# Minibinder design against a ferrichrome transporter ATP-binding component

The target was the ATP-binding component of an ABC superfamily ferrichrome transporter from *Tetragenococcus muriaticus*.

Target sequence: MALAQDTEILLLDEPISFLDPAHQLEILYLLEEINRQGKTILMTIHDLNHAAQFSDYILGIKEGDLLLKGTPEEVFTRKHLSELFDIQPEVVLSEKHHKPMILSYDLARD

Starting binder: MLDRRFEELLNEFLEEVEKPKRPIVIMFSGDEGFFERFVEVFENRGPPVEDFSRFSDDDSSASFFDFLRSIKADLKRRRRN

Structure prediction before any mutation:
Amino acid sequence: MALAQDTEILLLDEPISFLDPAHQLEILYLLEEINRQGKTILMTIHDLNHAAQFSDYILGIKEGDLLLKGTPEEVFTRKHLSELFDIQPEVVLSEKHHKPMILSYDLARD
Amino acid sequence: MLDRRFEELLNEFLEEVEKPKRPIVIMFSGDEGFFERFVEVFENRGPPVEDFSRFSDDDSSASFFDFLRSIKADLKRRRRN
Repeated sequence: MALAQDTEILLLDEPISFLDPAHQLEILYLLEEINRQGKTILMTIHDLNHAAQFSDYILGIKEGDLLLKGTPEEVFTRKHLSELFDIQPEVVLSEKHHKPMILSYDLARD
Repeated sequence: MLDRRFEELLNEFLEEVEKPKRPIVIMFSGDEGFFERFVEVFENRGPPVEDFSRFSDDDSSASFFDFLRSIKADLKRRRRN
């Protein structure tokens, strides 16, 4: 594991998993500040709404292949999320952050 | 031998890093261990190791918070020079 030093890129594996919501946001806000001060961040997150809110770019992997890529606005559509996660999402635009947001979702049919 | 798909993914990521704004990039993967394998490709084929850090840990969050705060404090100190 590389130590944090004067590096330009930070690689984080599920940095907010298993935390309560307040701690998740604290970490994400710290990461935003770190990014604003000059670091590139690549991380994995399972929460779709956190991903939409906090990312500049998304790489969507399915079965080992890069299935889709883009900004959250480009990725968070019914079609793309259905292809990536086999769900039927209701996607809206967050008034607070002007980012896509999943209001609800269900399993895709068959 | 690593899959060419990981090399393609590395190139896609590096292309985004070249842009003027340093990005937050999120990877969605349902495959267990996929990110670890990608990091191995990154370490072997990507930028020199002194150009990146990683923290791959799902244990206690206290040390991870301290790690992040330490990075933030160091970056702030440098901006004031």

The structures and binding effects described here, however plausible, were computed rather than measured.

## The first strand and its neighbouring helices

The first variant combined the binder changes P23->K, V25->I and F52->W, and ranked better than the start. In the binder's first strand, K23 kept the backbone hydrogen bond to target I41 and lay against target D56 instead of T40, perhaps a good match for its positive charge. I25 and W52 kept their predecessors' partners. No single change could be credited, and all three passed into the parent, the design on which further variants were built.

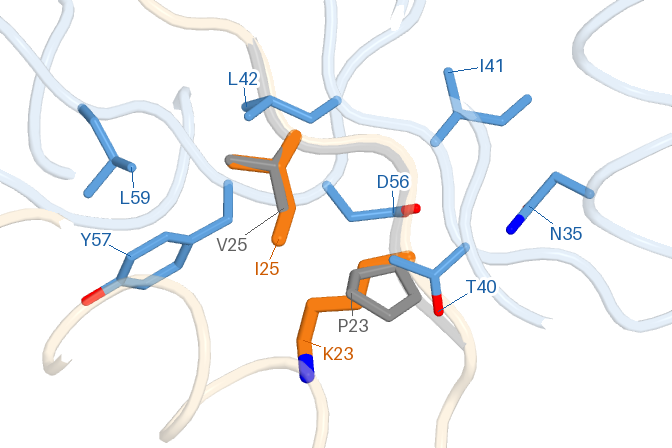
V25->I and P23->K beside target I41, L42, D56 and Y57, with old side chains gray, new ones orange and target residues blue. Throughout, dashed lines are the polar contacts of just the one model drawn; a bond that most other predictions lack is treated as absent in the text.

F13->I, S29->G and P48->E together were predicted to weaken binding and were dropped. The ring of F13, on the binder's first helix, had covered target I9 and L42, whereas isoleucine reached only target L59. Glycine gave up most of the contact with target I61, and E48 met target Q5. Thinner hydrophobic packing was a plausible cause.

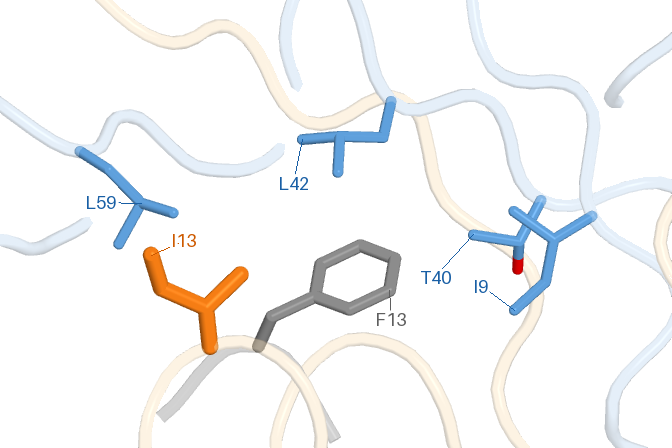
F13->I near target I9, T40, L42 and L59.

With F35->W and R54->E, the modelled interaction got weaker. Tryptophan sat on the same patch as phenylalanine (target L11, L12, D13, L42 and T44), so its extra bulk found no new partner. E54 lost the arginine's contact with target L11, and binder D51 lost its backbone bonds to target E8 and I9, suggesting a loosened second strand.

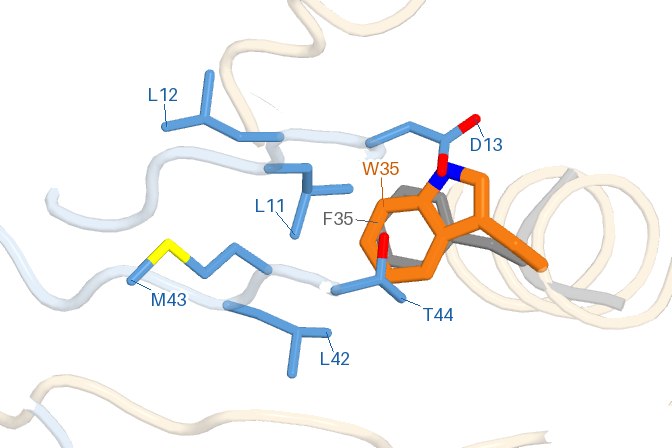
F35->W against target L11, L12, D13, L42 and T44.

A variant carrying R22->G, P48->E and R78->K ranked worse than the parent. In the loop before the first strand, G22 retained the backbone bond to target N35 but had no side chain to lay along target E8 and G38. K78 lost a hydrogen bond to the target Q5 backbone, and E48 had no lasting partner. Either arginine may have mattered.

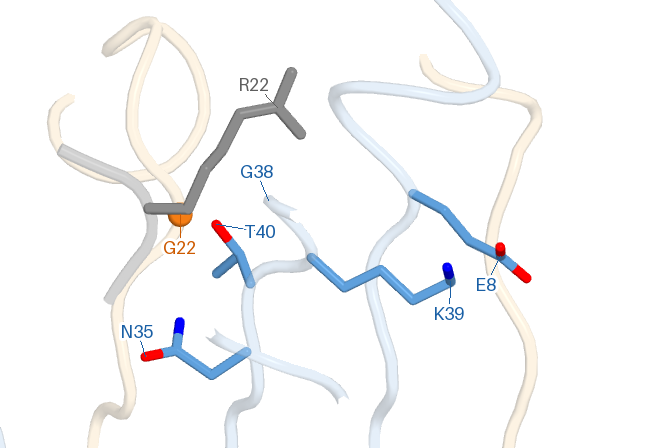
R22->G beside target E8, N35 and G38.

The pair R5->Y and R54->N was predicted to be harmful. From the first helix, R5 had formed a salt bridge with target D65 and a hydrogen bond to the target E63 backbone. Uncharged tyrosine only grazed this acidic turn, which probably suited a cation better. N54 also let go of target L11.

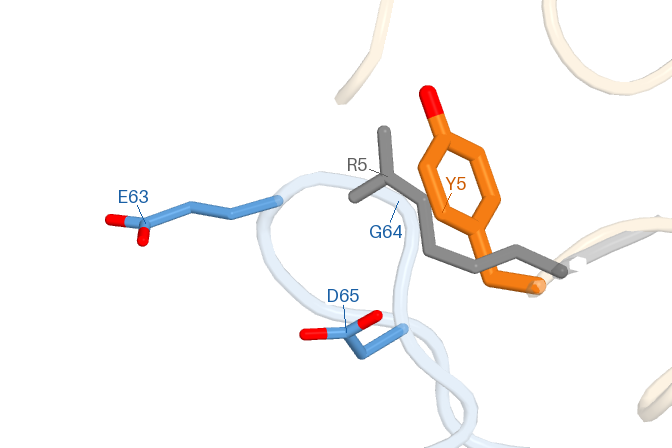
R5->Y at target E63, G64 and D65.

## Pairing with the target's strands

F28->I with R54->L was predicted to be neutral, and the parent was retained. At the end of the first strand, I28 preserved the backbone bonds to target L59 and I61 and still met target L48, I58, L84 and F85, though no longer A51 or F76. L54 stayed on target L11. New contacts nearby, such as binder M27 with target L59, may have offset the smaller side chain.

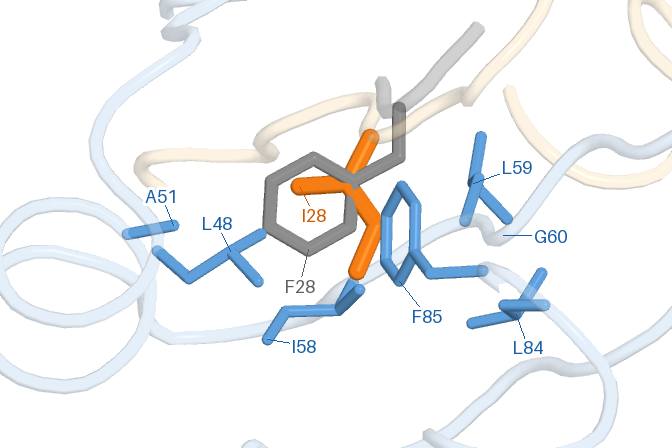
F28->I among target L48, A51, I58, L84 and F85.

Introducing I25->T, F38->Y and S53->T made the modelled interaction far weaker. The pose shifted: I25 had paired with target I41 and M43, but T25 paired with target Y57 and L59 and hydrogen-bonded to target S55, as though the strand had slipped by a residue. Y38 left target L42, while T53 kept its backbone bonds. A polar group at the hydrophobic position 25 was a likely trigger, although it was not tested alone.

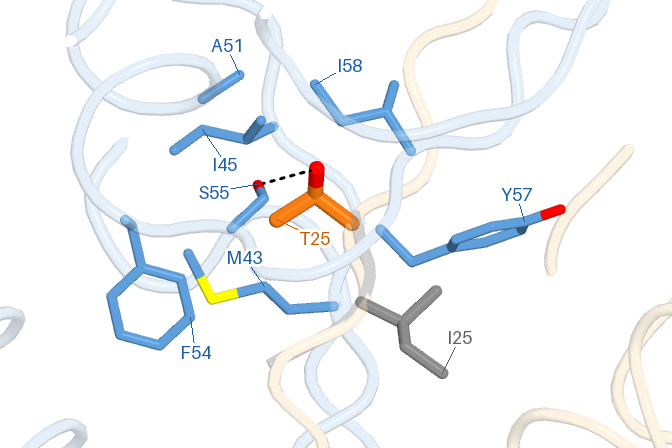
I25->T with target M43, I45, F54, S55 and Y57.

I25->V and D51->Y were predicted to strengthen binding, and both were carried forward. Valine made the same contacts as isoleucine. In the second strand, D51 had bonded to the backbone of target E8 and I9, whereas Y51 rested on target L11 and D13. Binder E50 now held the pairing with target I9 and L11 that had belonged to binder S53. This new strand register may explain the gain.

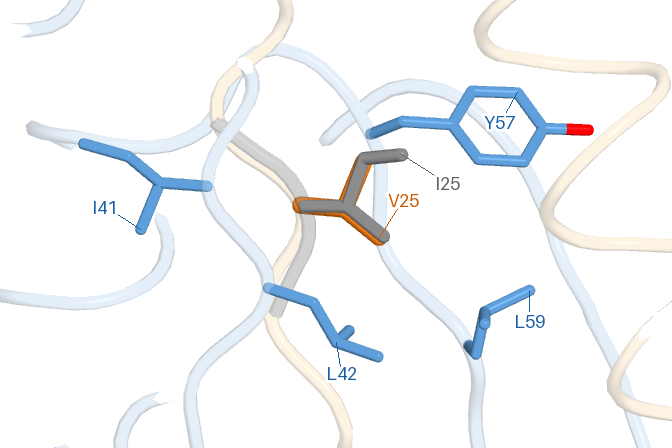
I25->V beside target I41, L42, Y57 and L59.

The combination of E50->D, D59->P and F64->I ranked better and became the parent. The shorter D50 kept the strand pairing and the salt bridge to target K39 while adding a hydrogen bond to target T7. P59 had no steady partner, though proline may have stiffened its loop. On the third helix, I64 held target P15 and I27 but released target L12, which binder F67 picked up.

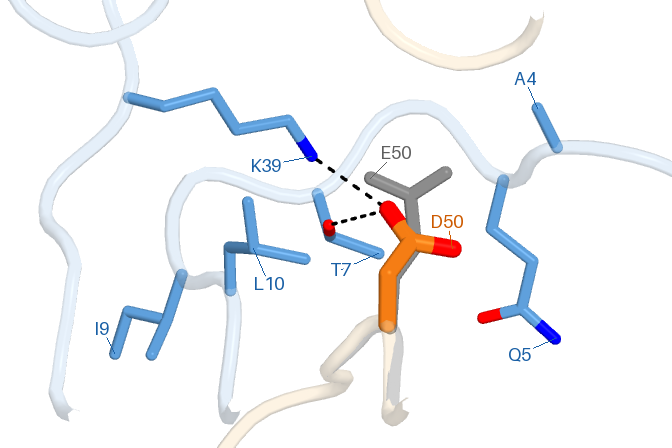
E50->D near target T7, I9, L10 and K39.

F13->Y, F28->I and R78->S were predicted to be deleterious as a set. Y13 withdrew from target I9, L42 and L59, perhaps because its hydroxyl was costly to bury. S78 lost a salt bridge with target D6, and I28 again missed target A51 and F76. Since F28->I had appeared in a neutral variant, the other two changes were the likelier causes.

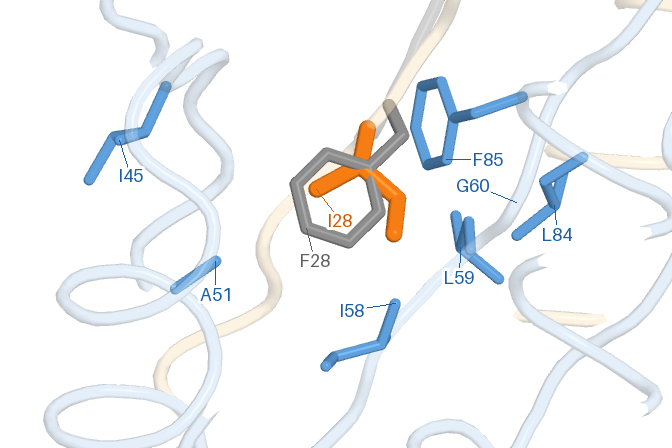
F28->I surrounded by target I45, A51, I58, L84 and F85.

## Loops and helices around the shared sheet

The variant with V49->K, R54->Q and K72->Y ranked far worse. In this parent, R54 hydrogen-bonded to the backbone of target E14, P15 and S17, a loop suited to arginine's long reach and multiple donors. Glutamine kept none of those bonds. K49 abandoned the valine's hydrophobic contacts with target I9 and L11, and Y72 kept its packing but lost the salt bridge to target E33. Any of these losses could have contributed.

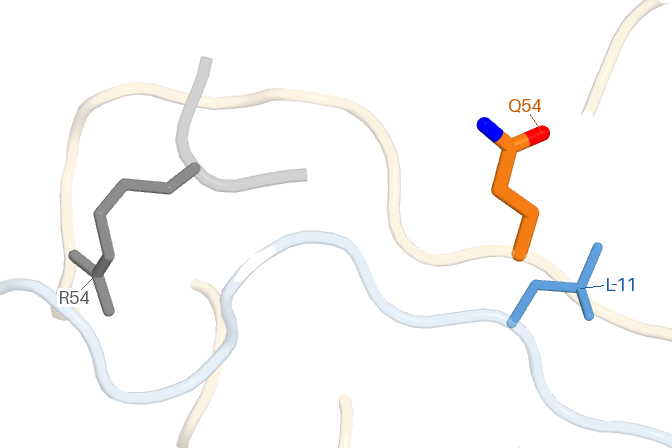
R54->Q near target L11, with the old binder laid onto the new pose.

Binding was predicted to weaken with I24->S, F55->H and F65->Y. I24 had fitted against target E32, N35, I41 and S55 while pairing with target D56 and Y57. Small, polar serine made only glancing contacts, and binder K23 lost its backbone bond to target I41, suggesting a frayed strand. H55 gained a hydrogen bond to target E14 but left D13, and Y65 lost target H23.

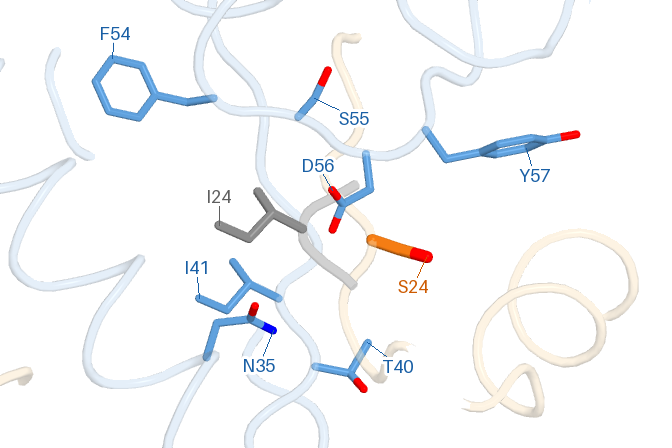
I24->S among target N35, I41, S55, D56 and Y57.

L9->F plus L75->I ranked worse than the parent. On the first helix, F9 touched the same target I61 and L66 as leucine had. On the third, I75 traded the hydrophobic target I34 for the polar Q37. That exchange, or crowding by the larger ring, may have been responsible; the backbone bond from binder K23 to target I41 also disappeared.

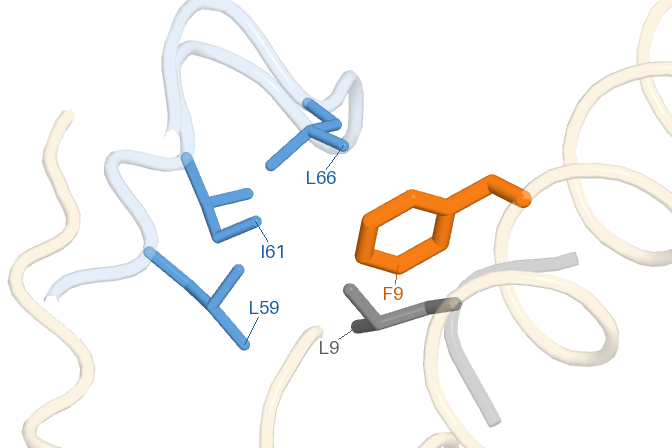
L9->F against target L59, I61 and L66.

## Hydrophobic surfaces along the sheet and helices

Making V25->I and S29->G left the ranking about the same, so the variant was not adopted. I25 reproduced the valine's packing on target L42, Y57 and L59, consistent with either branched side chain fitting there. G29 only brushed target I61, on which serine had rested, with no evident net cost.

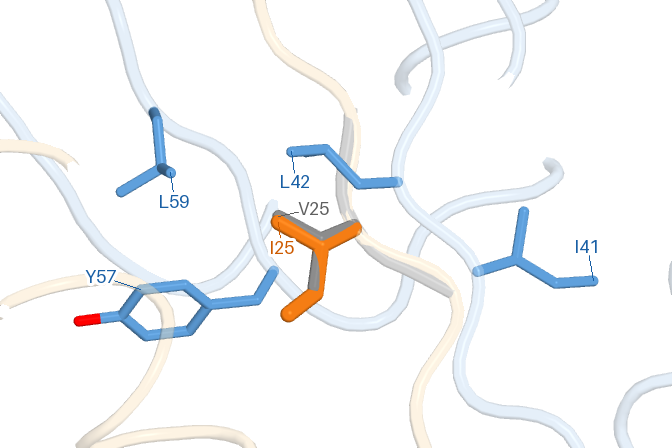
V25->I facing target I41, L42, Y57 and L59.

V25->I with P47->I was predicted to be beneficial, and this variant became the parent. Position 25 again kept its partners, and loop residue 47 hardly reached target I9 before or after. Binder E16 regained a hydrogen bond to target Y57, but it had also done so in the preceding neutral variant. The contacts did not explain the gain.

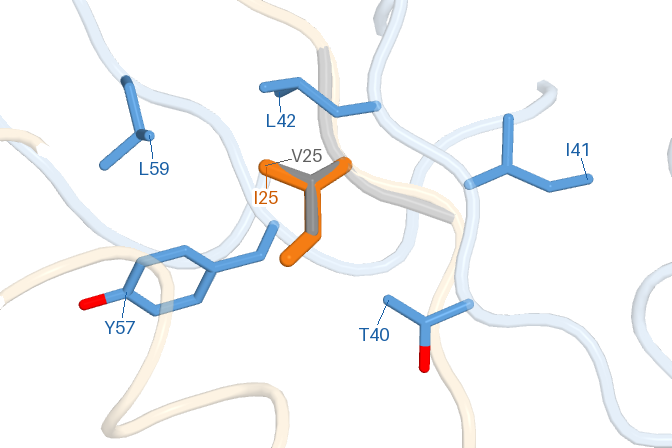
V25->I alongside target T40, I41, L42, Y57 and L59.

The modelled interaction got weaker with F13->L, F34->Y and F65->L. L13 retained target L42 but fell short of I9 and T40, while L65 exchanged target H23 for E26. Y34 stayed on target I61 and hydrogen-bonded to the target G64 backbone. That bond apparently did not compensate for the loss of two aromatic rings.

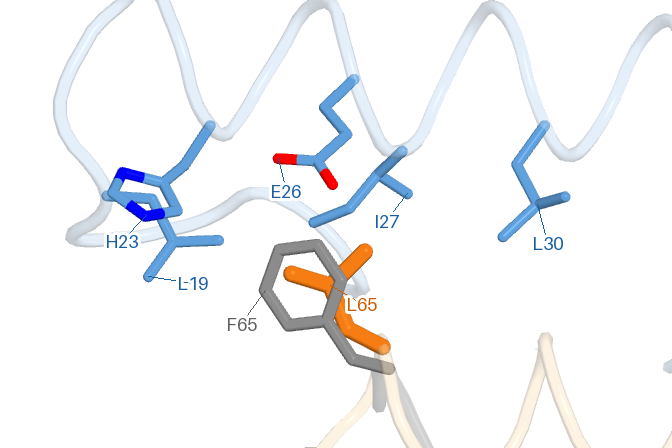
F65->L near target H23, E26, I27 and L30.

F28->L and P48->E were together predicted to be harmful. Leucine maintained the strand's backbone bonds but lost target A51 and L84, probably filling the pocket less completely. E48 drew away from target T7, where proline had rested. The two effects could not be separated.

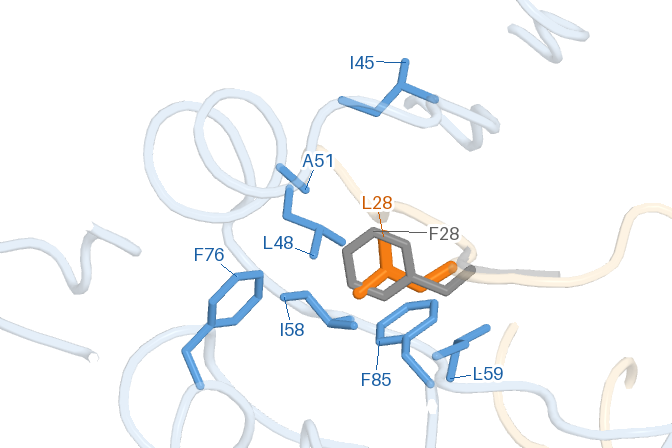
F28->L among target L48, A51, I58, F76 and F85.

P20->L, F28->L and Y51->S were predicted to weaken binding greatly. L20 gained a contact with target Y57, and L28 this time lost only target A51. S51 scarcely reached target L11, which tyrosine had covered, and binder F13 came off target I9 and T40. Removing the tyrosine that accompanied the second strand's new register was a plausible but unisolated cause.

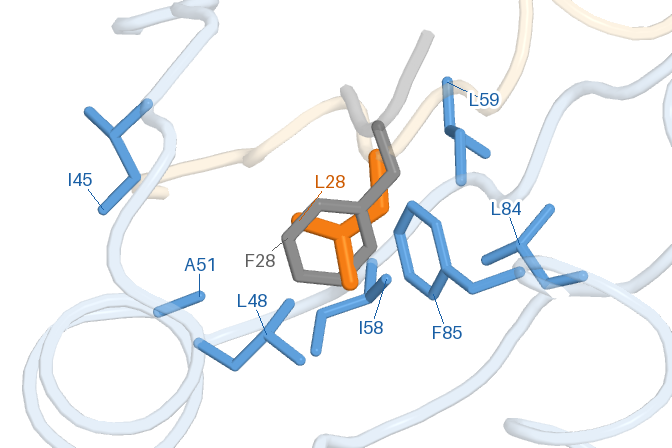
F28->L with target L48, A51, I58, L84 and F85.

## The whole interface

The best design was the variant made with V25->I and P47->I. It ranked far better than the start, had a confidently predicted interface, and carried P23->K, V25->I, P47->I, E50->D, D51->Y, F52->W, D59->P and F64->I.

Final binder: MLDRRFEELLNEFLEEVEKPKRKIIIMFSGDEGFFERFVEVFENRGIPVDYWSRFSDDPSSASIFDFLRSIKADLKRRRRN

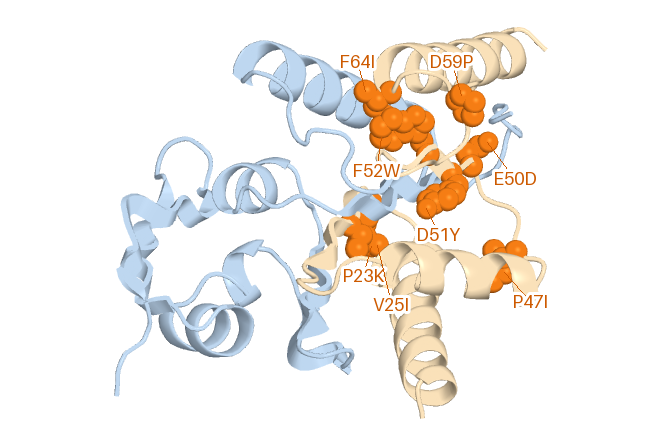
The final complex, with the target pale blue, the binder pale orange and side chains that differ from the start as orange spheres.

The predictions favored a binder that paired two strands with the target's own and covered the surrounding hydrophobic surface with helices. Because changes always came in groups, the preferences at single positions remain inferences.

In the binder's first strand, the models favored isoleucine at 24, valine or isoleucine at 25, and phenylalanine at 28 in the pocket around target L48, I58 and F85, although isoleucine was tolerated there once. In and around the second strand, they favored a hydrophobic residue at 49, aspartate at 50 beside target T7 and K39, aromatics at 51 and 52, and arginine at 54 for the target's E14 to S17 loop. On the helices, the better designs kept L9, F13, F65 and L75 for packing, with R5 and K72 opposite target D65 and E33.

The predictions argued against polar replacements at binder positions 24, 25 and 49, serine at 51, and removing the charge at 5, 22 or 72, or at 54 once it engaged the target loop. Every variant that replaced F13 or introduced E48 ranked worse, and larger rings at 9 and 35 reached no additional target residues.